Nanobody variants against Arabidopsis PMI1

The target is PLASTID MOVEMENT IMPAIRED 1 (PMI1) from Arabidopsis thaliana.

Target sequence: LVRIGMQKLSCLLSVEVVAAQNLPASMNGLRLGVCVRKKETKDGAVQTMPCRVSQGSADFEETLFIKCHVYYSPANGKGSPAKFEARPFLFYLFAVDAKELEFGRHVVDLSELIQESVEKMNYEGARVRQWDMNWGLSGKAKGGELALKLGFQI

Starting nanobody, numbered sequentially along the chain: EVQLVESGGGLVQPGGSLRLSCAASGFTISSNYAIGWVRRAPGKGEELVANISGSGRRYSYANSVSGRFTISADISKNTAYLQMNSLRVEDTAVYYCARHSPSEVSFDYWGQGTLVTVSS

Predicted starting complex, target first:
Amino acid sequence: LVRIGMQKLSCLLSVEVVAAQNLPASMNGLRLGVCVRKKETKDGAVQTMPCRVSQGSADFEETLFIKCHVYYSPANGKGSPAKFEARPFLFYLFAVDAKELEFGRHVVDLSELIQESVEKMNYEGARVRQWDMNWGLSGKAKGGELALKLGFQI
Amino acid sequence: EVQLVESGGGLVQPGGSLRLSCAASGFTISSNYAIGWVRRAPGKGEELVANISGSGRRYSYANSVSGRFTISADISKNTAYLQMNSLRVEDTAVYYCARHSPSEVSFDYWGQGTLVTVSS
Repeated sequence: LVRIGMQKLSCLLSVEVVAAQNLPASMNGLRLGVCVRKKETKDGAVQTMPCRVSQGSADFEETLFIKCHVYYSPANGKGSPAKFEARPFLFYLFAVDAKELEFGRHVVDLSELIQESVEKMNYEGARVRQWDMNWGLSGKAKGGELALKLGFQI
Repeated sequence: EVQLVESGGGLVQPGGSLRLSCAASGFTISSNYAIGWVRRAPGKGEELVANISGSGRRYSYANSVSGRFTISADISKNTAYLQMNSLRVEDTAVYYCARHSPSEVSFDYWGQGTLVTVSS
């Protein structure tokens, strides 16, 4: 389907997966991965290689890249800024050998990152290049956290 | 039969470049299968270097090589490539290409390896 009146912006989403940290001792020895995909489909999924938990930490140190598109309505002549259509991505930690375990899900809408970057450039003259994320985990991993750094390029 | 054949290794000075190739047969590099590059340095375990899946739309790098190495695939030749720029002595290793499917995280087929030596 073609979006009438909208233009297509090619984007490269980057996800630096740093670590899952402060994990309960019961998780030591598990092999974990981090998956990133479009929220409402499994299309566009990418995941880290497995990383074994040792001493409460899985140190991924891997950066994932996803080529994608975001549709937008251009700025109009009345000073209205460009409007970007939602592009939500789902992020989650999973256990490679125990996929029934759930550790929580997190959603980041790429359109909101793009909008924030445009606004900061226009208002402050500086580009926002990276968003540091430290997300609390749930389920068996409760008390732990997932550390990521997000970015994009156009 | 699934086979992966690496080539392009060799001796290079620090700061130099090499391009590794991984010719695949017995399957198609596609959304169903991905190719990864893994390296083993003397006295060290396996380290993921880079991974590519789909028609090149999704990929990853170890942080240690990000910005210096570029993974790509040529679907018409069923071949994956690793362009290694700004090489450092610590990049010295045997480089293997390996396959996995999107539903599997572990690699199921490995090539024989190609040696990269970065030395003055």

All structures and changes in binding described here are computed predictions, and none has been checked by measurement.

Does G56D in the binder's CDR2 weaken binding? Yes, it is predicted to weaken it greatly. Gly56 only grazes target Lys67, but with Asp56 the binder cannot be placed reliably on the target. The loop may need glycine's small size or backbone freedom here. The starting design remains the current lead.

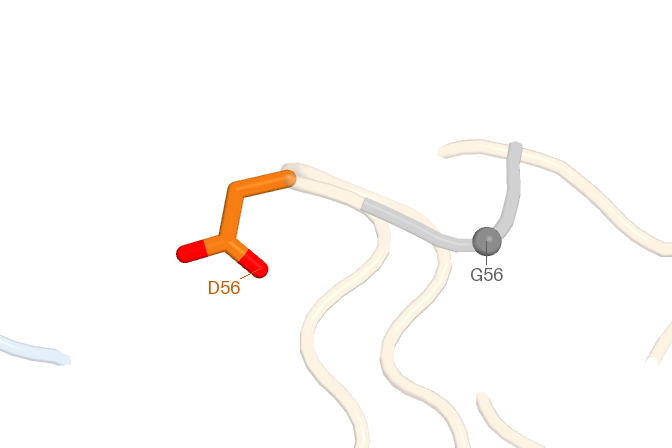
G56D is shown with the old binder overlaid on the new pose; close-ups use gray for the old side chain, orange for the new one and blue for any target residues. The close-ups each come from a single predicted structure, whose polar contacts are dashed; a bond that most other predictions lack is treated as absent in the text.

Does A34R in CDR1 reduce how well the binder holds onto the target? No, the modelled hold is about the same. Ala34 has no lasting contact, and Arg34 just brushes target Val46. Nearby contacts shift, with binder His100 settling against target Met49, but bring no net benefit. The mutation is not kept.

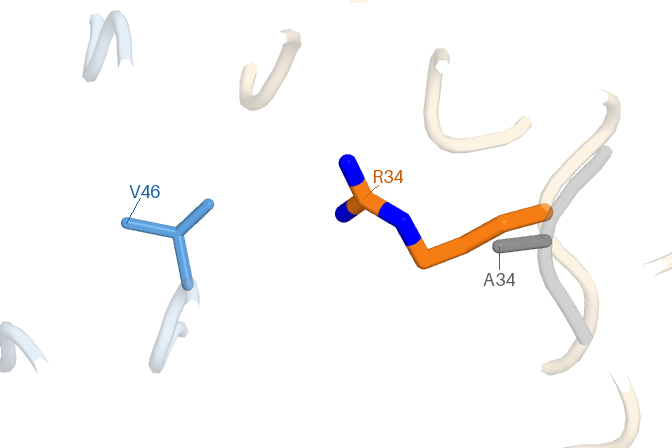
A34R is shown with target Val46.

Does the binder bind better with A34W? Yes, the prediction is better. Unlike alanine, Trp34 rests against target Val46. Binder Arg57 also gains contact with target Lys67, and binder Arg58 moves its hydrogen bond from the backbone of target Ala45 to that of Gly44. Both shifts also occur with A34R, so the likelier cause is the broad indole ring covering a nonpolar valine. This variant becomes the current lead.

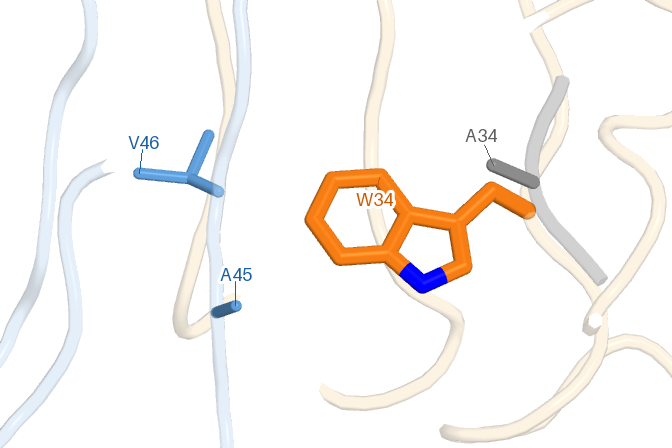
A34W is shown with target Ala45 and Val46.

Does V105L in CDR3 weaken binding? No, computed binding looks unaffected, although the binder docks differently. Val105 sits on a hydrophobic patch of target Pro50, Phe94 and Val96. Leu105 instead lies against target Lys149, Leu150 and Gly151, and its backbone hydrogen-bonds to target Ser14. The result therefore does not show that leucine fits the original patch, and Val105 stays.

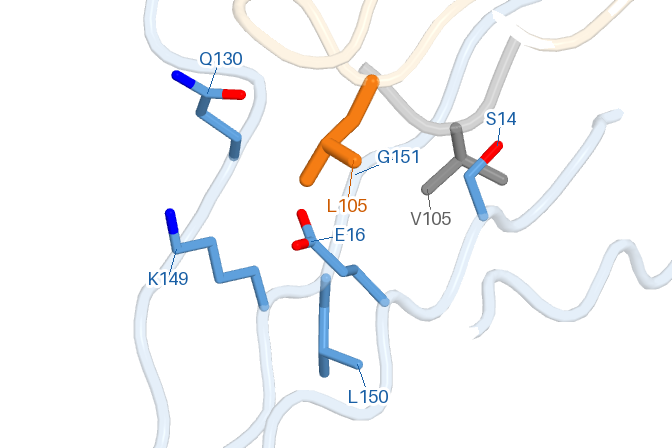
V105L is shown with target Ser14, Lys149, Leu150 and Gly151, with the old binder overlaid on the new pose.

Might V105S loosen the binder's hold? Yes, the predicted hold is much reduced. Where valine covers target Pro50, Phe94 and Val96, serine leaves the binder without a dependable placement. A small polar side chain is probably a poor partner for that greasy surface. The current lead is unchanged.

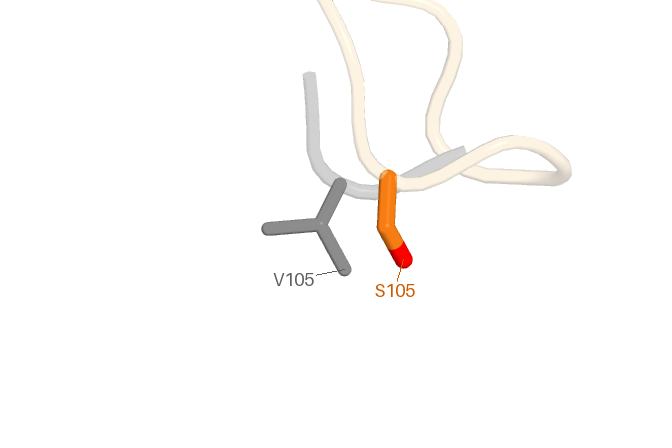
V105S is shown with the old binder overlaid on the new pose.

Is binding better with N51R in CDR2? Yes, it is expected to be better. Asn51 makes no consistent contact, whereas Arg51 forms a salt bridge with target Glu62, hydrogen-bonds to the backbone of target Gln47 and lies along target Met49. Arginine seems to supply both the reach and the positive charge that suit this spot. N51R joins A34W in the current lead.

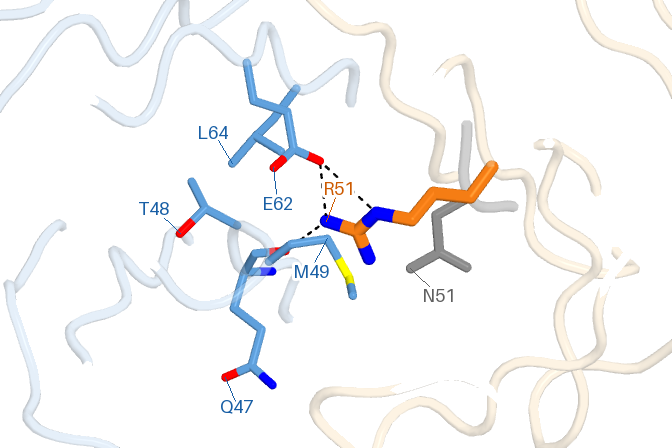
N51R is shown with target Gln47, Met49 and Glu62.

Does R57V in CDR2 weaken binding? No, modelled binding is much the same. Val57 keeps the main-chain hydrogen bond and the packing that Arg57 has with target Lys67, losing only an additional bond to that residue's backbone. The arginine side chain appears dispensable, but valine is not adopted.

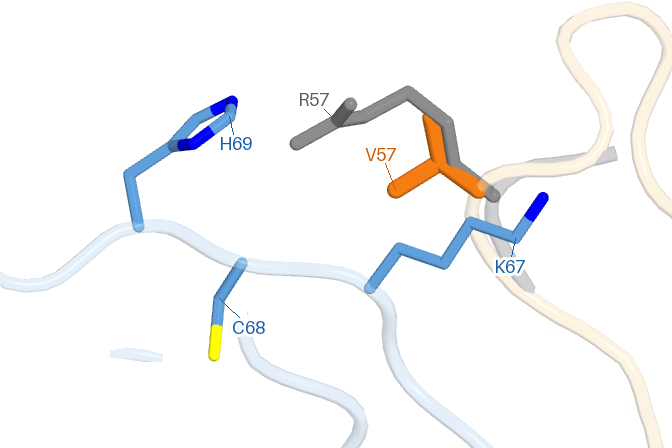
R57V is shown with target Lys67, Cys68 and His69.

Does R57D reduce the binder's grip on the target? No, the predicted grip becomes firmer. Of arginine's contacts, Asp57 retains only the main-chain hydrogen bond with target Lys67, so contacts alone do not explain the gain. Since neutral valine makes no difference, a negative charge near the lysine may be what helps, though no salt bridge appears. R57D is carried forward.

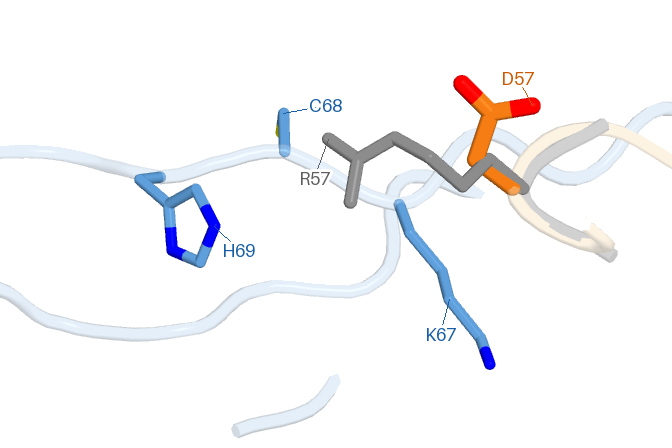
R57D is shown with target Lys67, Cys68 and His69.

Does the binder bind better with R58S in CDR2? No, it is computed to bind about the same. Arg58 lies against target Gly44, Val46 and Ile66 and hydrogen-bonds to the backbone of target Ala45. Ser58 merely skims the surface, and binder Asn63 loses a hydrogen bond to target Glu61. Why these losses cost so little is unclear. Arg58 stays.

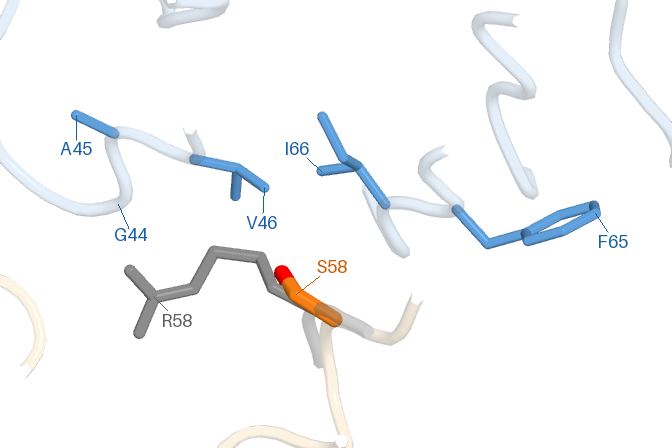
R58S is shown with target Gly44, Ala45, Val46, Phe65 and Ile66.

Does F107I in CDR3 weaken binding? No, predicted binding looks unaffected. Phe107 leans on target Met49, while Ile107 has no lasting contact. Binder Leu48, Arg51 and His100 also meet that methionine, which may make the ring expendable. The current lead keeps Phe107.

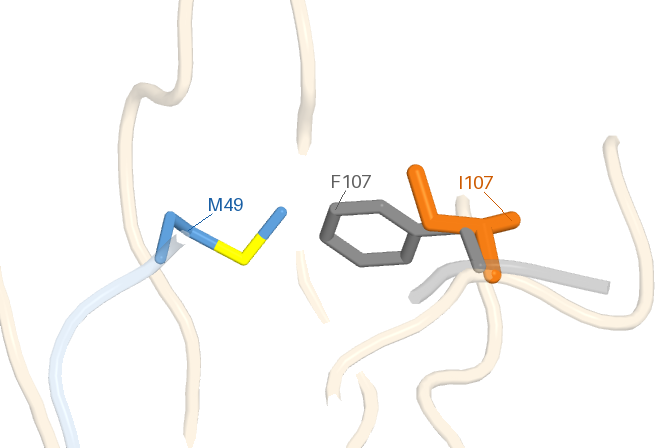
F107I is shown with target Met49.

Would H100W in CDR3 reduce how well the binder holds on? No, the modelled hold becomes firmer. His100 contacts target Met49, and the larger Trp100 spans both Met49 and Gln47. The wider ring plausibly buries enough surface to outweigh a lost hydrogen bond between the backbone of binder Pro102 and target Gln47. This variant becomes the current lead.

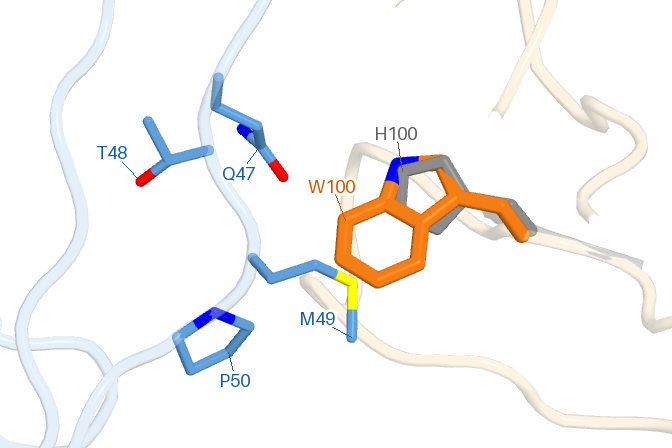
H100W is shown with target Gln47, Thr48, Met49 and Pro50.

Is the target bound better with P102Y in CDR3? No, the prediction is about the same. Pro102 hardly reaches target Gln47, whereas Tyr102 lies across target Ala45, Val46 and Gln47. However, binder Trp100 loses contact with target Gln47, and binder Arg58 with target Ile66, so gains and losses may cancel. The mutation is set aside.

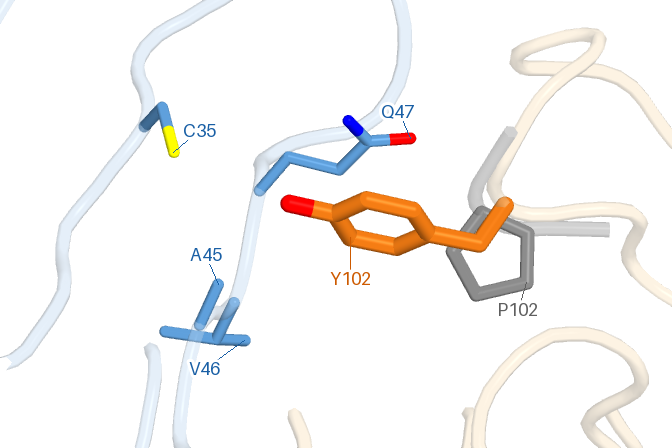
P102Y is shown with target Ala45, Val46 and Gln47.

Does F107Y weaken binding? No, computed binding is essentially unchanged. Tyr107 touches target Met49 more lightly than phenylalanine does, and binder Arg51 and Trp100 lose their packing there. New hydrogen bonds may compensate, running from the backbones of binder Pro102 and Ser103 to target Gln47 and Lys99, respectively. Phe107 is retained.

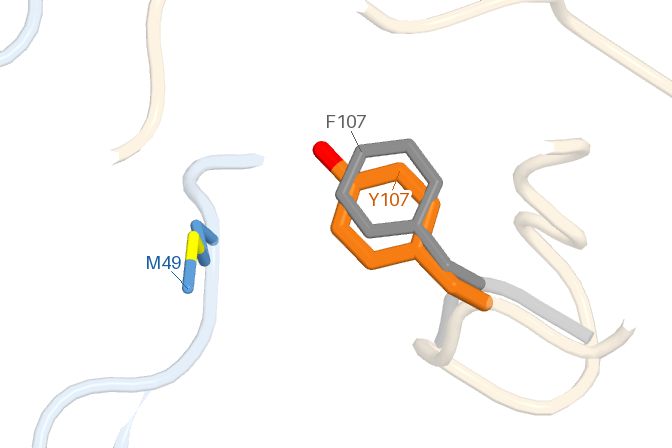
F107Y is shown with target Met49.

Does R51N loosen the hold on the target? Yes, the predicted hold is far weaker. The links from Arg51 to target Gln47, Met49 and Glu62 disappear, and the binder docks differently, with Asn51 against target Phe65. This suggests that arginine helps fix the binder's orientation in the current lead. Arg51 stays.

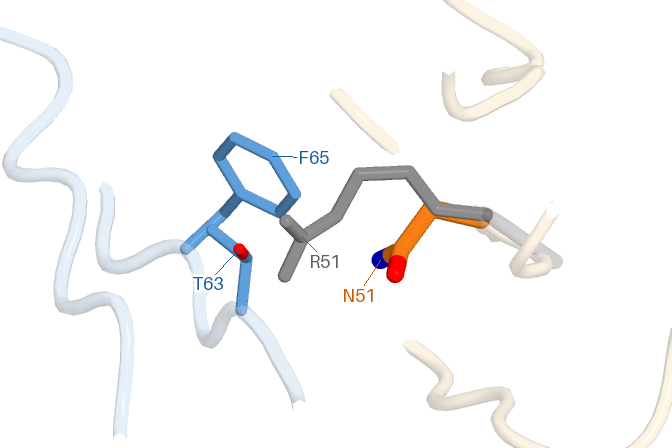
R51N is shown with target Thr63 and Phe65, with the old binder overlaid on the new pose.

The best variant overall is A34W/N51R/R57D/H100W. It is predicted to bind far better than the starting design, and its interface is modelled with confidence.

Its sequence: EVQLVESGGGLVQPGGSLRLSCAASGFTISSNYWIGWVRRAPGKGEELVARISGSGDRYSYANSVSGRFTISADISKNTAYLQMNSLRVEDTAVYYCARWSPSEVSFDYWGQGTLVTVSS

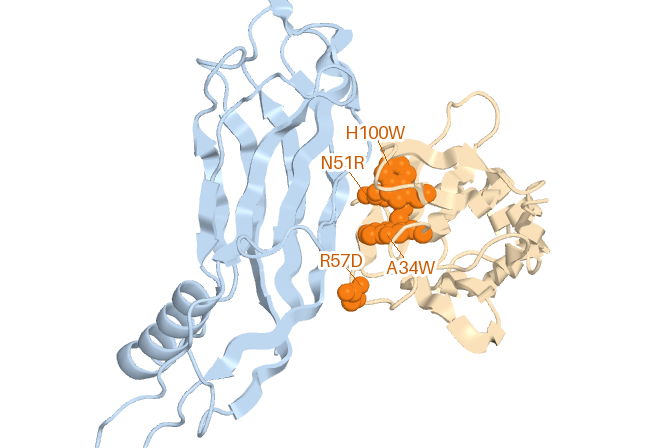
The whole complex is shown with the target in pale blue, the binder in pale orange and the A34W/N51R/R57D/H100W side chains as orange spheres.

What does this target want from a binder? The predictions favor backbone pairing along an exposed strand, with binder Asp57, Tyr59, Tyr61 and Asn63 bonded to target Lys67, Phe65, Thr63 and Glu61, respectively. Both tyrosines also cover target Phe65, and binder Ser60 and Asn63 hydrogen-bond to target glutamates, although no variant tests those four side chains.

Around that strand, the predictions favor a long, positive arginine at binder position 51 to reach target Glu62, and a negative aspartate at 57 near target Lys67. They also favor large tryptophan rings at 34 and 100 over the target loop bearing Val46, Gln47 and Met49, and a compact hydrophobic valine at 105 on target Pro50, Phe94 and Val96. Binder positions 58, 102 and 107 tolerate the replacements tried without benefiting from them. The choices to avoid are aspartate in place of Gly56, serine at 105 and asparagine in place of Arg51, each of which sharply lowers predicted binding.